# Designing a minibinder against a DsrE family protein

A methionine near the end of the target chain sits in the middle of this site, on a strand flanked by acidic residues and close to a helix with exposed hydrophobic side chains. The target is a DsrE family protein from a Xanthomonadales bacterium, possibly one domain of it. All structures and binding outcomes here come from computation, and none has been measured.

Target sequence: MKYSLIISPLSENSIAVQQCLQFATALFELNHEIVSVFFHGYAVKYAFESSPGWSKLSKKSVKLLACSTIADDYLSKKKKVAEGFQLAGLGQWLESIESSDKMIEFS

Starting binder, 70 residues: NISIIDRRFIKMIARNYRRGLKAVKKGDKKKLEKVIKEWRKEAGVDGDASEFKKKIFRLLVNELYSLLNQ

Computed backbone of the complex, before any changes:
Amino acid sequence: MKYSLIISPLSENSIAVQQCLQFATALFELNHEIVSVFFHGYAVKYAFESSPGWSKLSKKSVKLLACSTIADDYLSKKKKVAEGFQLAGLGQWLESIESSDKMIEFS
Amino acid sequence: NISIIDRRFIKMIARNYRRGLKAVKKGDKKKLEKVIKEWRKEAGVDGDASEFKKKIFRLLVNELYSLLNQ
């Protein structure tokens, strides 16, 4: 089964990013496919941080997409996009998820 | 909080976003408004659609209007 995941935390204190990473890891252990993970809102900061867990997923062909509008704030502060992440708009996100059987939001 | 959307809804939002984008590329505001009206009904936004489905609809519609106004 093909999954697309979206992380859109309701607050800065949300555990949504950690929950999503745990869920994605379990999906791979169960031989499911993850097309993309979309980082939105408070989650966008993770596209600018080193993460062994997310890096491992990107090496398994999982697309790690971060909201380009929000990412502009980090780029203006001279932060660099972490390896395995790419910036994307909503149109690019929709193209990535179209083949999915399920989409799951973590918030 | 965890929310789930199935393949049928995913394909519906992708199809309707493309319809909207074609109208935007032509600068055709009337066509865009018609696409959004039909999409709103199909997605159940005024009915029993989940909050996640309503959020996705609003985000994508706002993007289309933003692109139209460039």

The binder's opening strand pairs with the target's strand from Met103 to Ser107, while its first and third helices cover the neighbouring surface. Each step makes one or two swaps in the best design so far and is compared with that design.

## The first helix and the paired strand

Step 1. In the model, does Y17F tighten or loosen the complex?

Result: Neither, as predicted binding is about the same. The binder's Tyr17, in the first helix, rests against the target's Gly91 and Leu94. Phenylalanine keeps only the Leu94 contact, which suggests the hydroxyl adds little. Tyr17 stays.

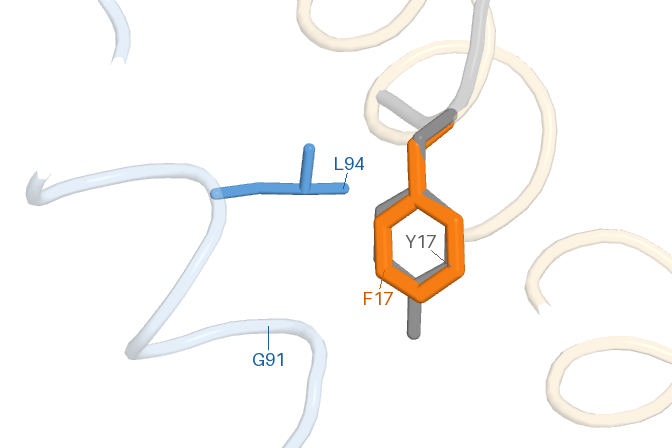
Y17F beside the target's Gly91 and Leu94, with the old side chain gray, the new one orange and target residues blue, as in all close-ups. These views use one predicted model apiece and draw its polar contacts as dashes; some don't hold up in repeat predictions, and the text doesn't count them.

Step 2. Is the version with S3G and A14V predicted to be a better binder?

Result: Yes, and it becomes the best design so far. On the binder's strand, Gly3 keeps serine's backbone hydrogen bond to the target's Glu105. In the first helix, Ala14 touches only the target's Glu98, whereas the larger valine also reaches Leu94. Extra hydrophobic contact is a plausible cause, but the two swaps come together.

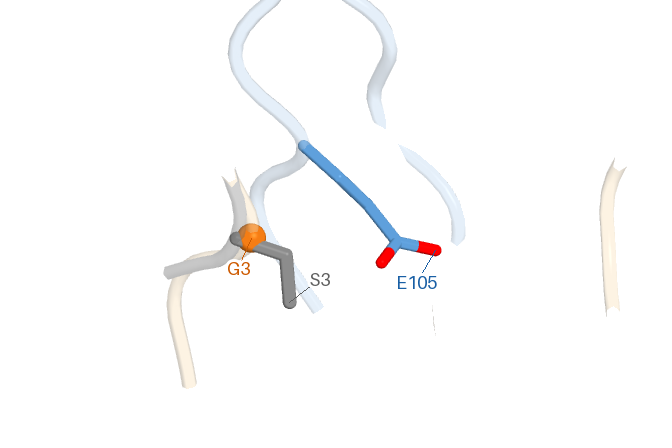
S3G beside the target's Glu105.

## The third helix

Step 3. Does predicted binding survive I56G intact?

Result: No, it weakens. The binder's Ile56 only grazes the target's Trp93, and glycine makes no lasting contact. The binder's Ile13 and Val14 also lose the target's Leu94, although its Leu60 gains Leu90. Glycine probably leaves a gap and makes the helix less stable, so Ile56 is retained.

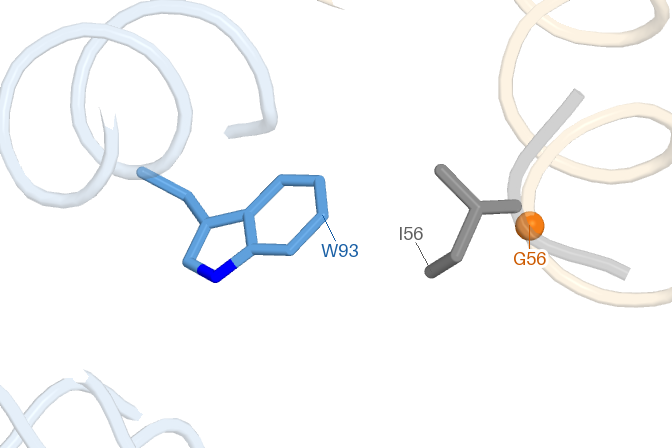
I56G near the target's Trp93.

Step 4. Does F52W make the modelled complex tighter or looser?

Result: Looser. Like the binder's Phe52, tryptophan lies against the target's Ile6, Met103 and Glu105. It adds a hydrogen bond to Glu105, and the binder's Leu59 and Leu60 gain contacts too. However, the salt bridge from the binder's Lys55 to Glu105 disappears, perhaps displaced by the larger ring. Phe52 stays.

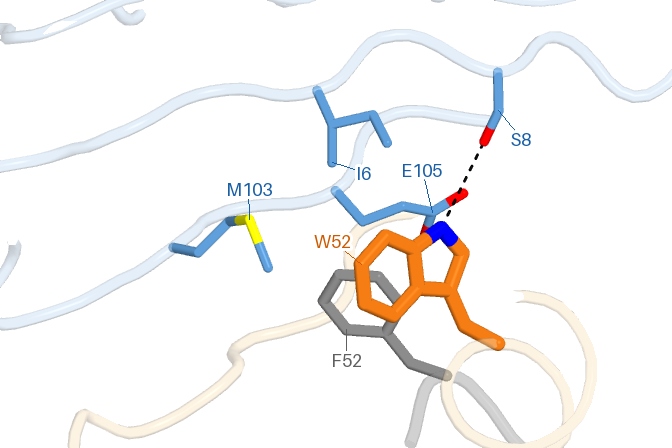
F52W with the target's Ile6, Ser8, Met103 and Glu105.

## Along the first helix and the strand

Step 5. Is the V14P version expected to bind better than the best design so far?

Result: No, it is predicted to be a far poorer binder. Proline still touches the target's Glu98 but loses valine's contact with Leu94. It also lacks the backbone NH that a helix needs, so it likely strains the binder's first helix. Val14 stays.

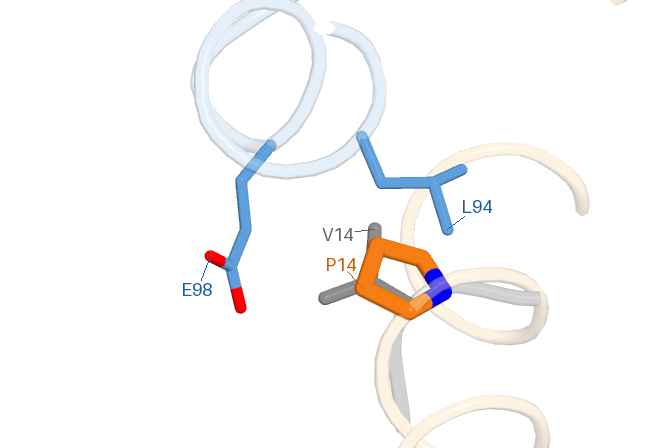
V14P beside the target's Leu94 and Glu98.

Step 6. Does binding in the model come through G3V intact?

Result: Yes, essentially unchanged. Glycine and valine make the same backbone hydrogen bond to the target's Glu105. This strand position appears to work through its main chain, with room for a small neutral side chain. Gly3 remains.

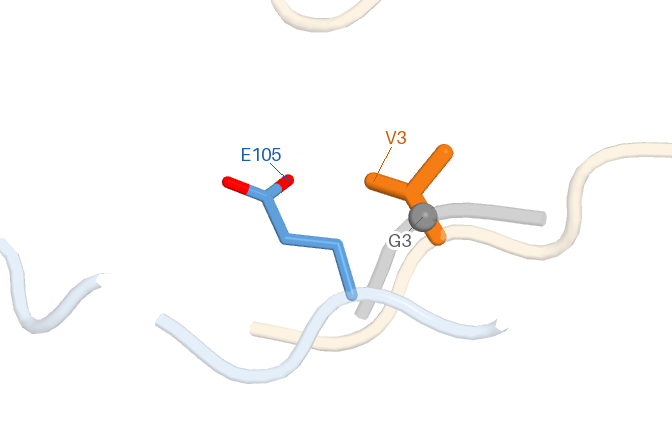
G3V beside the target's Glu105.

Step 7. Do I4L and V14A together tighten or loosen the computed complex?

Result: They loosen it, and neither is kept. The binder's Ile4 touches the target's Ile104, and leucine adds Lys102. Ala14 here still meets the target's Leu94 and Glu98, so lost partners do not explain the result. Alanine may fill the space less well, or leucine may suit a strand less than branched isoleucine does.

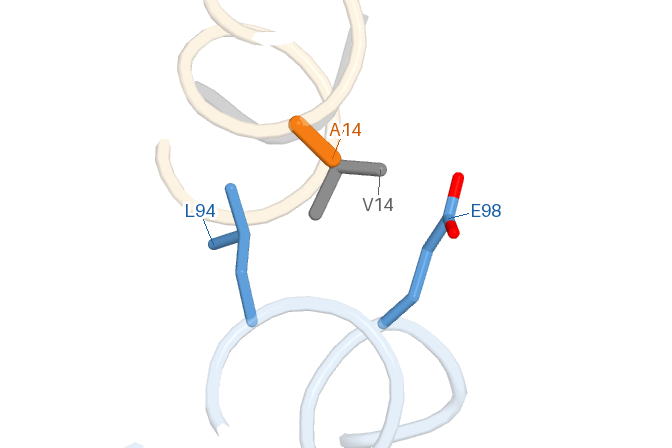
V14A beside the target's Leu94 and Glu98.

Step 8. Do G3H and I10R give a better predicted binder?

Result: No, a poorer one, and both are dropped. His3 keeps the backbone pairing and adds a hydrogen bond to the target's Glu105. In the first helix, Ile10 nestles among the target's Ile97, Ser100, Lys102 and Met103. Arginine loses Lys102 and hydrogen-bonds to the Ser100 backbone.

Despite gains elsewhere, the binder's Arg7 loses its whole hold on the target's Asp101, including a backbone hydrogen bond and a salt bridge. A long, charged side chain may disturb this partly hydrophobic niche, though His3 could share the blame.

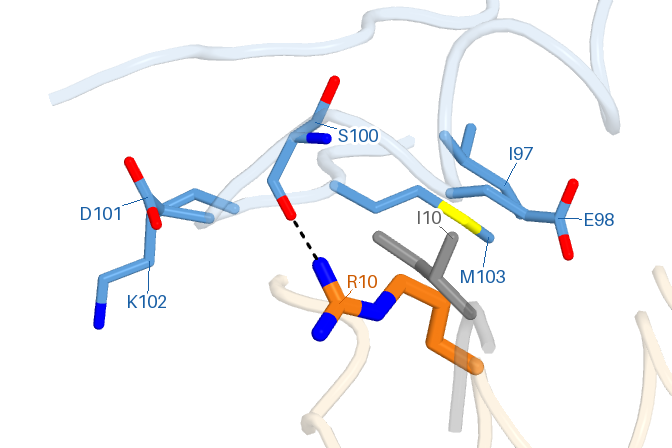
I10R among the target's Ile97, Glu98, Ser100, Asp101, Lys102 and Met103.

## Around the target's Trp93 and its end strand

Step 9. Does modelled binding hold up under I56L?

Result: Yes, and it improves. Where isoleucine only brushes the target's Trp93, leucine settles against it, and the binder's Leu59 gains the target's His40. Leucine branches farther from the backbone, which probably suits both the helix and the reach to the ring. Leu56 is carried forward.

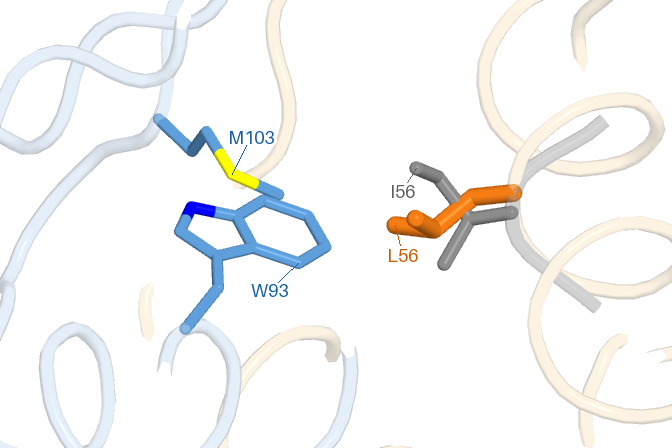
I56L beside the target's Trp93 and Met103.

Step 10. In the model, do N1Q and K55I tighten or loosen the complex?

Result: They loosen it greatly, and neither is kept. At the binder's tip, Gln1 preserves the backbone hydrogen bond to the target's Ser107 but loses asparagine's close fit against it. In the third helix, Ile55 cannot replace lysine's salt bridge to the target's Glu105 and finds no stable partner. Leaving that acid without its countercharge may be costly, but the two effects cannot be separated.

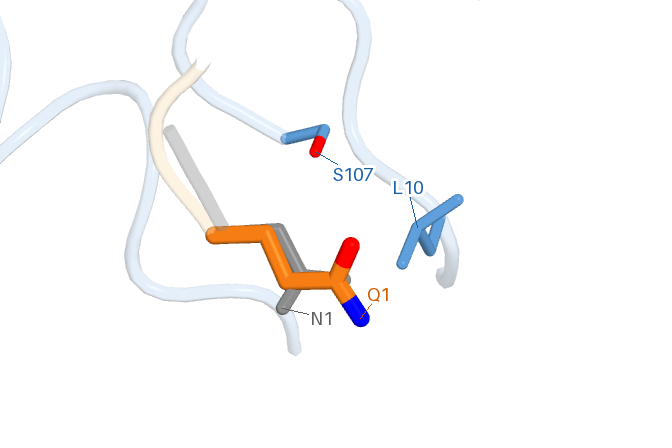
N1Q near the target's Leu10 and Ser107.

Step 11. Is the I5V version predicted to outperform the best design so far?

Result: Yes, and it takes over as the best design so far. Like isoleucine, the binder's Val5 lies against the target's Met103 and pairs with its backbone. The binder's Leu56 now reaches Met103 too, while its Leu59 lets go of His40. Trimming one carbon may let the strand and third helix close around the methionine.

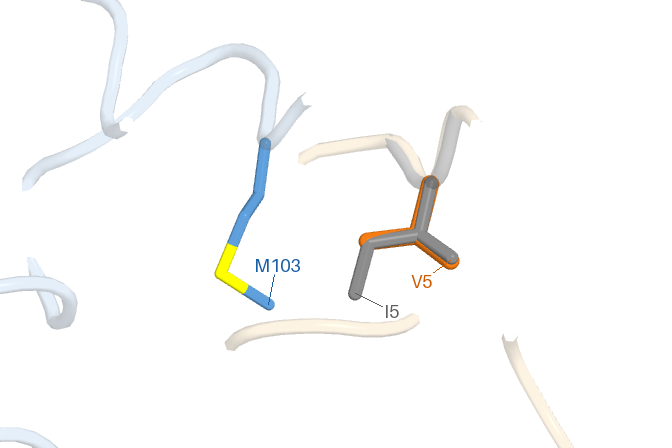
I5V beside the target's Met103.

Step 12. Does predicted binding survive L56I and L60Y intact?

Result: No, it weakens, and both leucines stay. Ile56 keeps the target's Met103 but loses Trp93. The binder's Leu60 touches only the target's Leu94, while tyrosine spans Leu90, Trp93 and Leu94 and hydrogen-bonds to the backbones of both leucines. Yet the binder's Ile13 loses Leu94 and its Leu59 loses Leu90. The ring may crowd its neighbours, but undoing the swap from step 9 could also explain the decline.

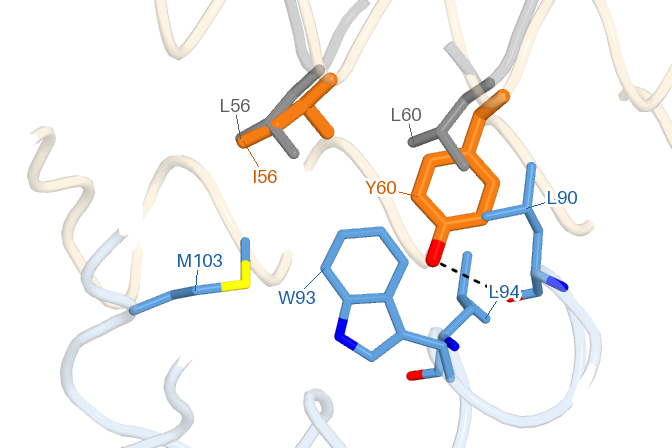
L60Y and L56I with the target's Leu90, Trp93, Leu94 and Met103.

## The loop around the target's Asp101

Step 13. Does I10L tighten or loosen the modelled complex?

Result: It loosens it. Leucine keeps the target's Ser100, Lys102 and Met103 but no longer reaches Ile97. The two side chains are equal in size and similarly hydrophobic, so shape seems to matter in this niche. The binder keeps Ile10.

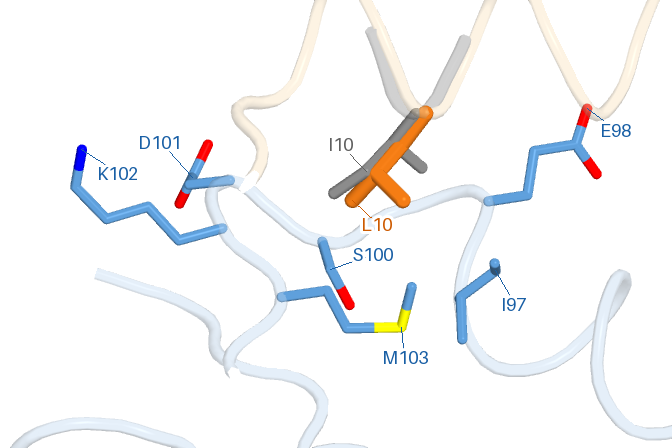
I10L among the target's Ile97, Glu98, Ser100, Asp101, Lys102 and Met103.

Step 14. Is the version with R7P and R18K expected to be the better binder?

Result: No, it is predicted to be far poorer, and both swaps are discarded. Pro7 still touches the target's Asp101, but with no backbone NH and no charge it forms neither the hydrogen bond nor the salt bridge. Farther along the first helix, Arg18 bridges the target's Glu95 and Glu98, whereas lysine reaches only Glu98. Either loss could matter.

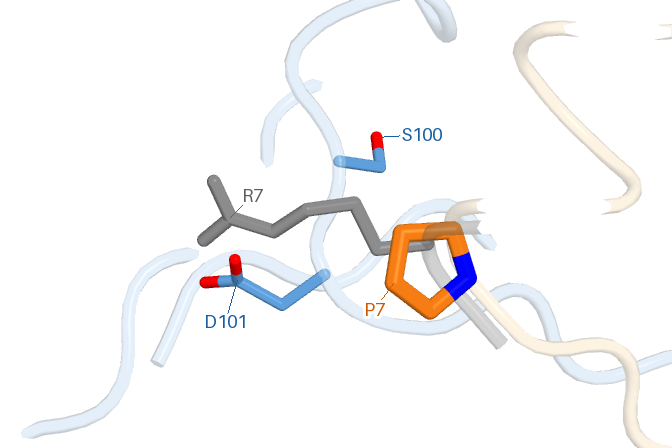
R7P beside the target's Ser100 and Asp101.

## The target's Glu105, Leu90 and Ser107

Step 15. Does computed binding withstand G3E and F52L?

Result: No, it weakens, and neither is adopted. Glu3 keeps the backbone pairing but puts a negative charge near the target's Glu105. Leu52 touches Glu105 alone, giving up phenylalanine's contacts with the target's Ile6 and Met103. The binder's Lys55 gains a hydrogen bond to the target's Ser8, but repulsion, lost hydrophobic cover or both probably outweigh it.

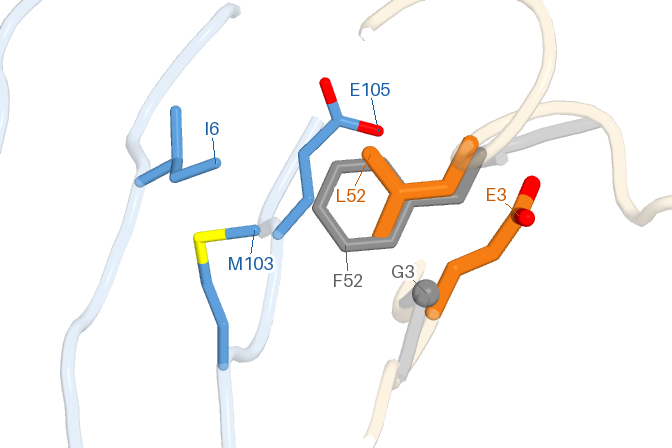
G3E and F52L with the target's Ile6, Met103 and Glu105.

Step 16. In the model, does E63D tighten or loosen the complex?

Result: Neither, as the two are about level. Both acids touch the target's Leu90 from the binder's third helix, so length seems to matter little. New contacts from the binder's Tyr17 to Gly91 and from its Leu60 to Leu90 bring no clear predicted gain. Glu63 stays.

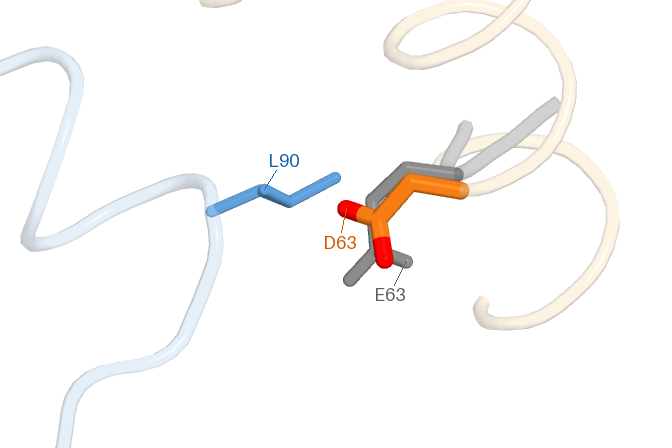
E63D beside the target's Leu90.

Step 17. Is the N1Y version a better binder in the prediction?

Result: No, it is a poorer one, and Asn1 stays. Both residues lie against the target's Ser107 and pair with its backbone, so the contacts do not explain the difference.

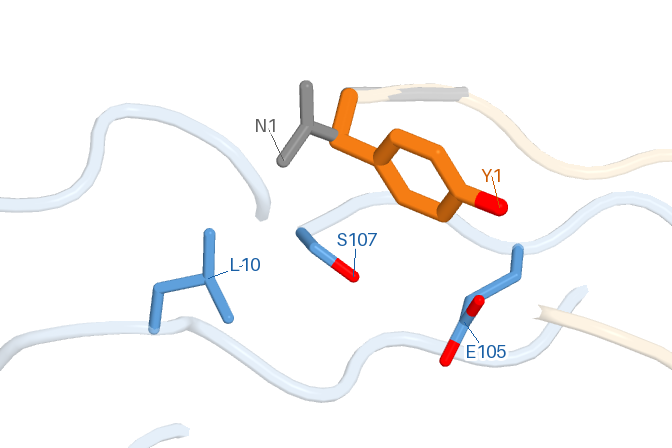
N1Y near the target's Leu10, Glu105 and Ser107.

## The assembled interface

The best design overall carries S3G, I5V, A14V and I56L. It is predicted to bind far better than the starting design, and its interface is modelled with confidence.

Final sequence: NIGIVDRRFIKMIVRNYRRGLKAVKKGDKKKLEKVIKEWRKEAGVDGDASEFKKKLFRLLVNELYSLLNQ

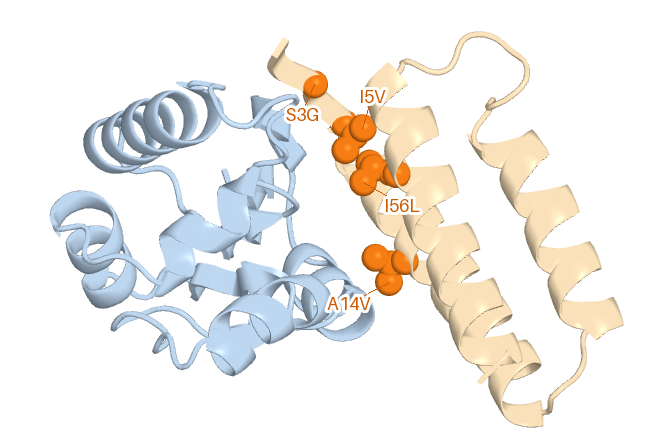
The whole final complex, with the target pale blue, the binder pale orange and side chains that differ from the start as orange spheres.

## What this target wants from a binder

The predictions favor a strand whose positions 1, 3 and 5 pair with the backbone of the target's Ser107, Glu105 and Met103. Asparagine does best of the residues tried at binder position 1, glycine or valine suits 3, and valine suits 5.

They also favor closely fitted hydrophobic side chains. The binder's Ile10 lies between the target's Ile97 and Met103, its Phe52 covers Ile6 and Met103, and its Leu56 spans Trp93 and Met103. The binder's Ile13, Val14, Leu60 and an aromatic ring at 17 gather around the target's Leu94.

The favored designs meet the target's acids with positive charges: Arg7 for Asp101, Arg18 for Glu95 and Glu98, and Lys55 for Glu105. The evidence for these comes mainly from paired swaps, so their individual worth is uncertain.

The predictions argue against proline in the first helix, glycine at 56, leucine at 10, tryptophan at 52 and, less certainly, an acid beside the target's Glu105. Larger side chains that add hydrogen bonds repeatedly appear in poorer designs where a neighbour loses its hold, so the model seems to reward fit across the whole interface over any single new contact.